Side-chain variants of a minibinder against a DUF2917 domain-containing protein

Target, a DUF2917 domain-containing protein from unclassified Caldilineaceae (possibly a single domain of it): MGQEVAIDEKVRVAVRALPAGKIAPRSFVWQGSTHFVIALGRQWVEEVDGVGWRCFLVQTQGQNSFELRWEPVEDEWVLHRGWLVNLV

Starting minibinder, 85 residues: HPKHREAVRRFRPLFSQLVAETARAAEAAGGDGERLTEAHNALAARYHQKMLRVGRELGMTEQEFYPAFRRVFDENYDFLRKYFQ

The site lay mainly on the target's strands, where Phe36, Ile38, Ala39 and Leu40 offered a nonpolar surface. It also included target Arg16, Leu18, Arg26 and Arg42, and a stretch carrying Leu57, Gln59, Gln61 and Gln63. Helix 2 of the starting binder faced Ile38, Ala39 and these glutamines. Helix 3 set aromatic side chains against the nonpolar surface, and its Asp74 and Asp78 formed salt bridges with target Arg26 and Arg16, respectively. All structures and binding effects were model predictions, and experiments might show something different.

1. R70Y raised computed binding by a large margin. In helix 3, binder Arg70 had rested against target Arg26, bringing like charges together. Tyr70 lay against target Arg26 and Val37 and hydrogen-bonded to their backbone. Relief of repulsion, together with a ring whose hydroxyl could reach the main chain, probably explained the gain, which came despite the loss of the salt bridge from binder Asp78 to target Arg16. This variant became the current lead.

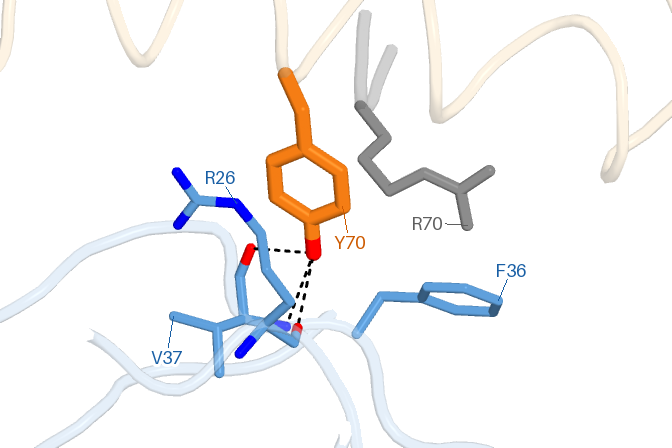
R70Y beside target Arg26, Phe36 and Val37, with the old side chain in gray, the new one in orange and target residues in blue. Here and below, any dashes link polar atoms that lie close in one sampled model; only those that persist from model to model count as bonds in the text.

2. F73E ranked far lower than the current lead and was discarded. Phe73, on binder helix 3, had covered target Ile38 and Leu40, whereas the glutamate only grazed Ile38 and Arg26. The likely cost was twofold: hydrophobic contact was lost, and a charge was placed by a nonpolar surface without a salt bridge to compensate.

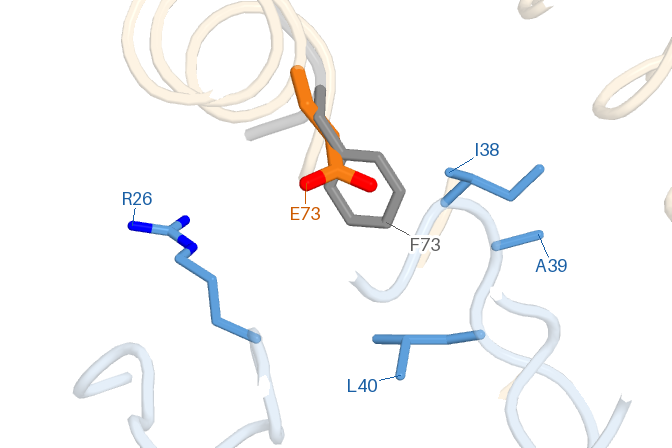
F73E with target Arg26, Ile38, Ala39 and Leu40.

3. H40Y left computed binding about the same and was not kept. In binder helix 2, His40 had scarcely reached target Ala39, and the larger tyrosine settled against it. Binder Phe73 meanwhile lost contact with target Ile38, so the gain and loss may have offset each other.

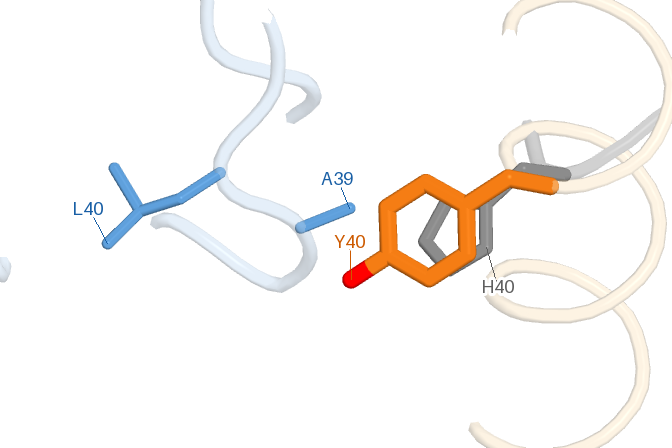
H40Y with target Ala39 and Leu40.

4. N41S ranked level with the current lead, which was retained. Binder Asn41, in helix 2, had leaned on target Gln59 and shared a backbone hydrogen bond with it. Serine preserved that bond and traded the packing for further hydrogen bonding to Gln59, while binder Phe73 slipped off target Leu40. Either small polar residue seemed to serve equally well.

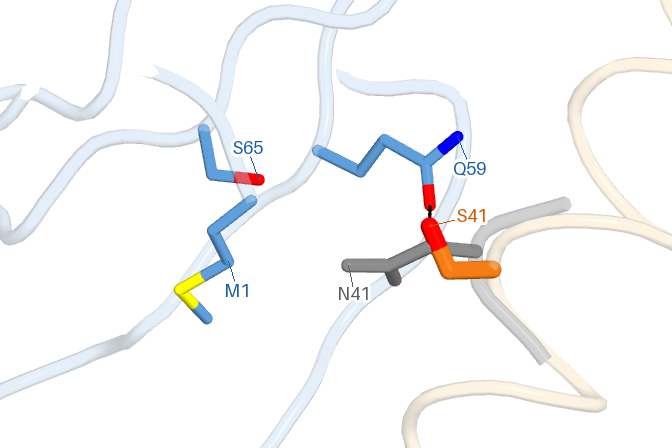
N41S with target Met1, Gln59 and Ser65.

5. Q85W was neither favored nor disfavored by the calculation and was set aside. The binder's terminal loop residue, Gln85, had only brushed target Arg42 and Gln43. Tryptophan lay against target Leu40 and Gln43 and hydrogen-bonded to the Gly41 backbone. However, binder Phe73 parted from target Ile38, and binder Phe84 from target Gly41, suggesting that the bulky ring merely redistributed contact.

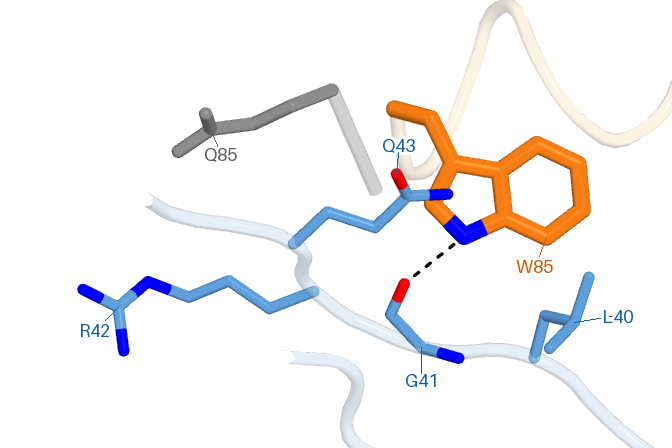
Q85W with target Leu40, Gly41, Arg42 and Gln43.

6. Y77F made no appreciable difference to the ranking and was not adopted. Tyr77 of binder helix 3 had contacted target Leu18 and Leu40; phenylalanine retained only Leu18, while binder His40 gained contact with target Ala39. The hydroxyl appeared dispensable in this background.

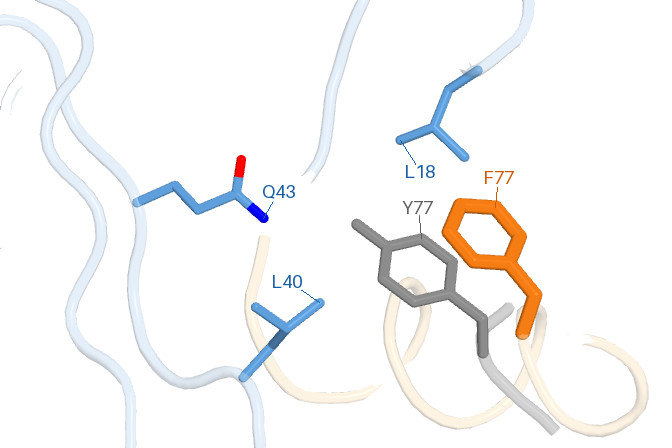
Y77F with target Leu18, Leu40 and Gln43.

7. With A45T, computed binding held steady, and the current lead stood. Ala45 in binder helix 2 had made only marginal contact with target Ile38 and Gln59. Threonine hydrogen-bonded to Gln59 and touched target Gln63, but binder Arg81 came close to target Lys22. That pairing of positive charges may have canceled a small benefit.

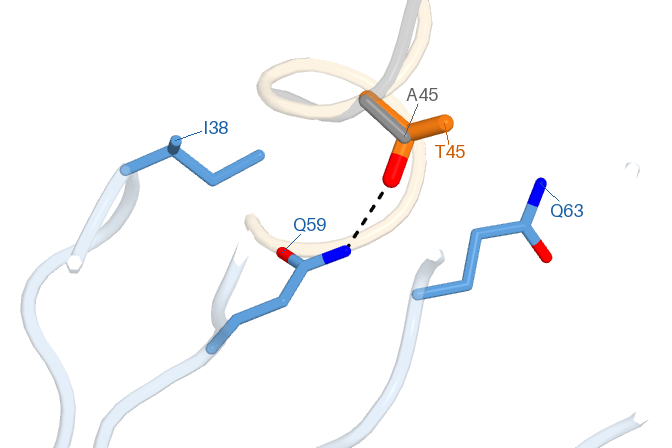
A45T with target Ile38, Gln59 and Gln63.

8. G33L was computed to be favorable. Gly33, in binder helix 2, had made no persistent target contact, whereas leucine reached target Arg42, whose long aliphatic stem can accommodate a nonpolar neighbor. Binder His40 also settled against target Ala39 and Leu40 and hydrogen-bonded to the Leu40 backbone. The added contact probably helped, as might leucine's greater helix propensity. R70Y+G33L became the current lead.

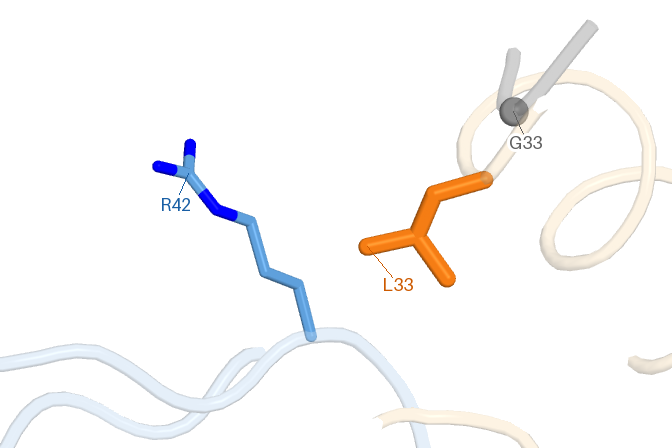
G33L with target Arg42.

9. F84R lowered computed binding and was dropped. Phe84, in the binder's terminal loop, had rested on target Leu40 and Gly41. Arginine kept these contacts and added a hydrogen bond to the Leu40 backbone. Elsewhere, binder Leu33 left target Arg42, and binder His40 lost its contact with target Ala39 and its bond to Leu40. A flexible, charged residue seemed a poor substitute for the ring, even with a new hydrogen bond.

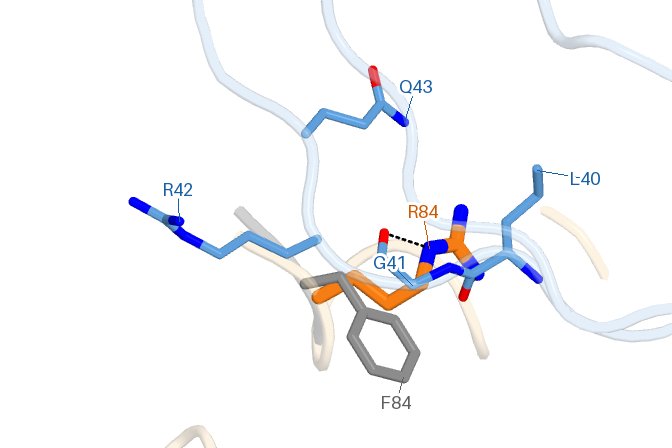
F84R with target Leu40, Gly41, Arg42 and Gln43.

10. F84M was disfavored by the calculation, so binder Phe84 stayed. Methionine still touched target Leu40 and Gly41, although binder His40 disengaged from target Ala39 and Leu40. Because a nonpolar replacement also ranked lower, charge alone could not explain this position's preference. The flat, rigid shape of phenylalanine may have mattered.

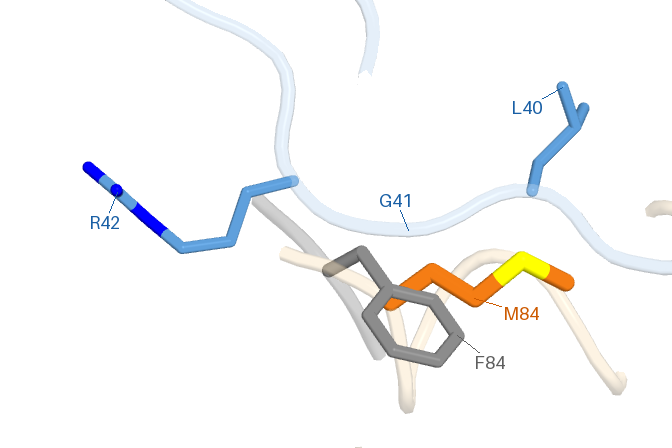
F84M with target Leu40, Gly41 and Arg42.

11. H40M ranked lower than the current lead and was not kept. Binder His40 had contacted target Ala39 and Leu40 and bonded to the latter's backbone; methionine found no lasting partner. Binder Leu33, Ala44 and Phe73 also lost contact with target Arg42, Ala39 and Ile38, respectively. Since tyrosine had been tolerated here in an earlier background, this wider loosening was a likelier cause than a strict need for histidine.

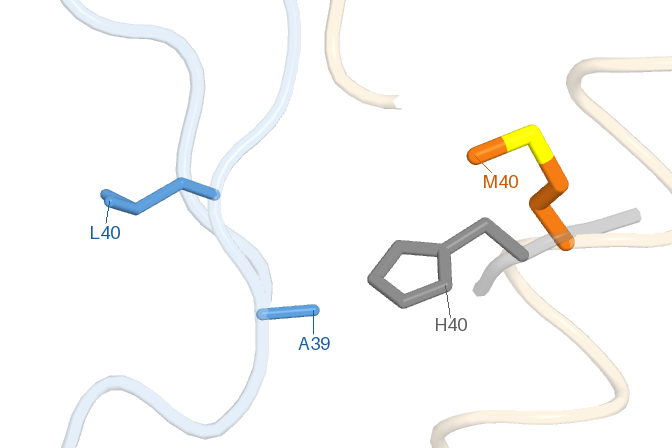
H40M with target Ala39 and Leu40.

12. H48Y was computed to be neutral and was not carried forward. At this helix 2 position, both rings lay against target Ile38 and Gln61, so tyrosine apparently filled the same role. Binder His40 lost its interactions with target Ala39 and Leu40 without an evident penalty, suggesting that they contributed little.

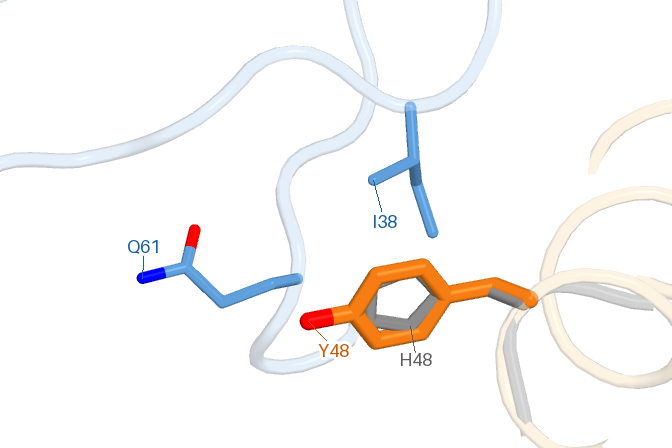
H48Y with target Ile38 and Gln61.

13. L80F left the ranking essentially unchanged, and the current lead remained. Leu80 in binder helix 3 had just skimmed target Leu40, and phenylalanine made no stable contact. Binder Arg81 gained a hydrogen bond to the target Gly41 backbone and binder Phe84 reached target Arg42, while binder His40 and Ala44 lost contacts. The extra bulk seemed only to shift other interactions.

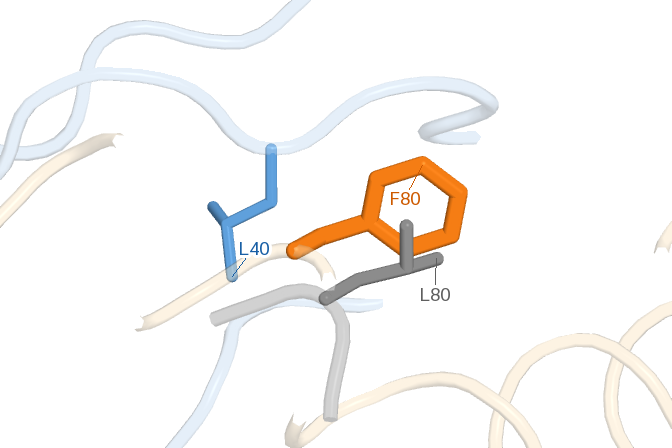
L80F with target Leu40.

14. Computed binding went down with Y66G, which was discarded. Tyr66 of binder helix 3 had lain against target Phe36, and glycine left nothing to meet that ring. Binder Asn41, Phe73 and Arg81 gained interactions and His40 lost its own. Loss of the aromatic contact was a plausible cause, perhaps compounded by glycine's tendency to destabilize helices.

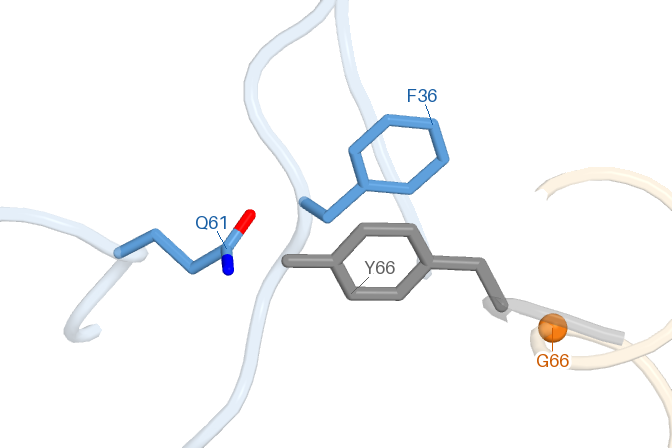
Y66G with target Phe36 and Gln61.

15. H40V ranked about the same as the current lead and was not adopted. Valine only grazed target Leu40, giving up the histidine's backbone hydrogen bond and its packing with target Ala39 and Leu40. Binder Phe84 gained contact with target Arg42, and binder Tyr77 lost a hydrogen bond to target Gln43. This supported the inference that H40M had suffered from something beyond the removal of histidine.

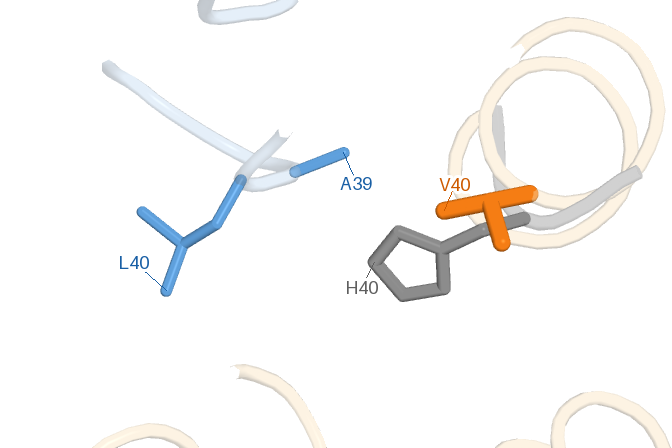
H40V with target Ala39 and Leu40.

16. R81D had no clear effect on computed binding and was set aside. Arg81, in binder helix 3, had sat near the similarly charged target Lys22; aspartate removed that pairing and hydrogen-bonded to target Gln43. Binder His40 and Ala44 lost their hold on target Leu40 and Ala39, respectively. The repulsion may have been weak, or its relief offset by these losses.

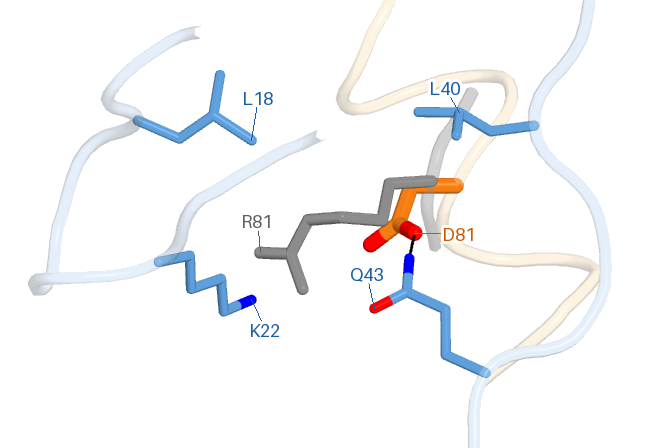
R81D with target Leu18, Lys22, Leu40 and Gln43.

17. The calculation was indifferent to L80I, and binder Leu80 was retained. Isoleucine lost the leucine's faint contact with target Leu40. Binder Arg81 formed hydrogen bonds to the backbone of target Leu40 and Gly41, while binder His40 withdrew from the target. As with L80F, position 80 appeared peripheral to the interface.

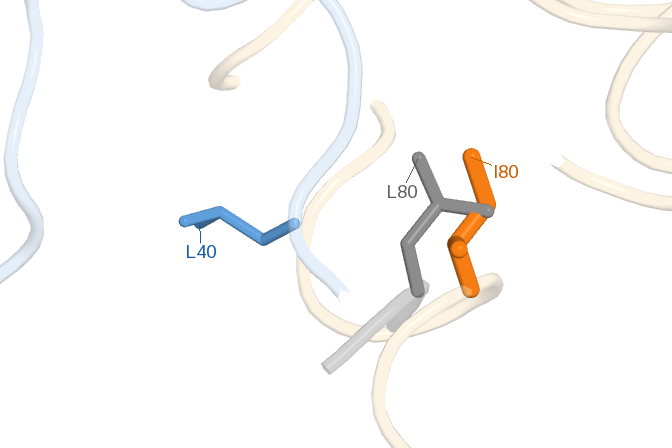
L80I with target Leu40.

18. N41F ranked higher than the current lead. Where binder Asn41 had engaged only target Gln59, phenylalanine spread across target Ala39, Leu40, Gly41, Leu57, Val58 and Gln59, keeping the backbone hydrogen bond. Binder His40 lost its contacts with Ala39 and Leu40. The ring probably buried a largely nonpolar strand surface that neither asparagine nor serine could cover. R70Y+G33L+N41F became the current lead.

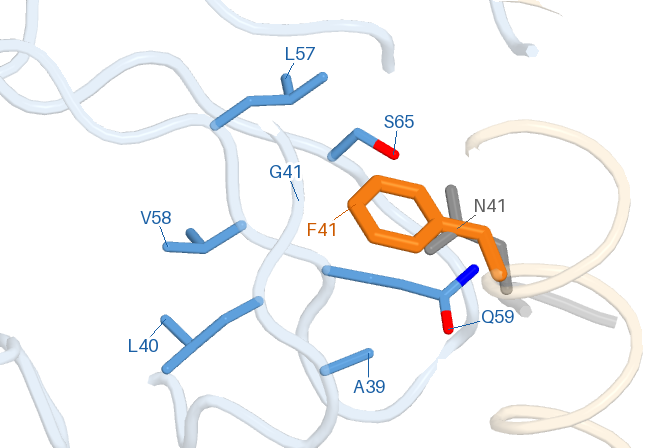
N41F with target Ala39, Leu40, Gly41, Leu57, Val58 and Gln59.

19. T37E left computed binding about where it was and was not kept. Thr37, in binder helix 2, had hardly reached target Leu57. Glutamate contacted target Gly41, Arg42 and Leu57 and hydrogen-bonded to the Arg42 backbone, and binder Phe84 also met Arg42. The contacts did not explain the lack of gain, although desolvating a carboxylate without forming a salt bridge can be costly.

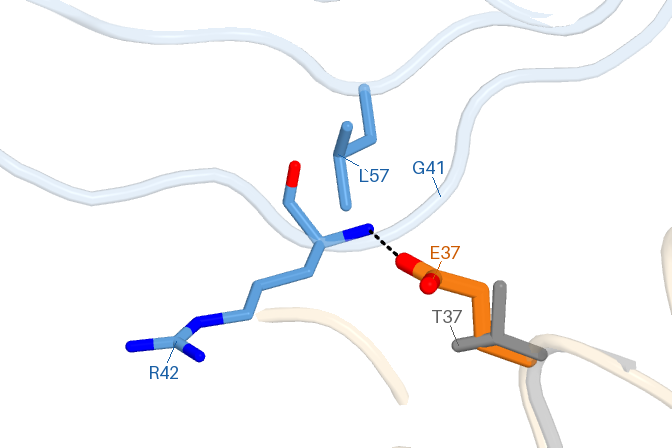
T37E with target Gly41, Arg42 and Leu57.

The best design overall was R70Y+G33L+N41F, which ranked far higher than the start and had a confidently predicted interface. Its sequence was: HPKHREAVRRFRPLFSQLVAETARAAEAAGGDLERLTEAHFALAARYHQKMLRVGRELGMTEQEFYPAFYRVFDENYDFLRKYFQ

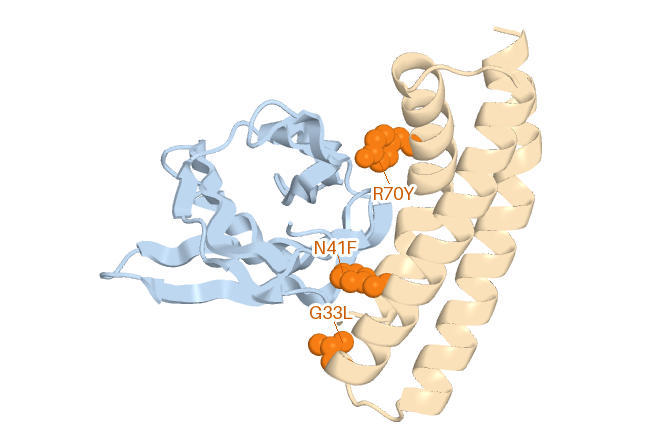
The final complex, with the target in pale blue, the binder in pale orange and the side chains that differ from the start as orange spheres.

Taken together, the predictions favored a binder that covered the target's nonpolar strand surface with aromatic side chains. On binder helix 3, this meant Phe73 against target Leu40, Tyr66 against target Phe36, and an uncharged Tyr70 able to hydrogen-bond to the backbone of target Arg26 and Val37. On helix 2, they favored a phenylalanine at position 41, spanning target Ala39 to Gly41 and Leu57 to Gln59, and a leucine at position 33 reaching target Arg42. In the terminal loop, Phe84 was preferred to both methionine and arginine.

Other binder residues supported the modelled interface. His48, by target Ile38 and Gln61, and Tyr77, by target Leu18 and Leu40, each tolerated another ring. Binder Phe69 covered target Ile38, and binder Asp74 formed salt bridges with target Arg16 and Arg26, though neither position was varied.

The predictions argued against a positive charge at binder position 70, a carboxylate at 73, glycine at 66, methionine at 40 and loss of the ring at 84. The mutations tried at binder positions 37, 45, 80, 81 and 85 brought no clear benefit, even when they added hydrogen bonds. The favored mutations all placed a sizable, uncharged side chain directly against the target.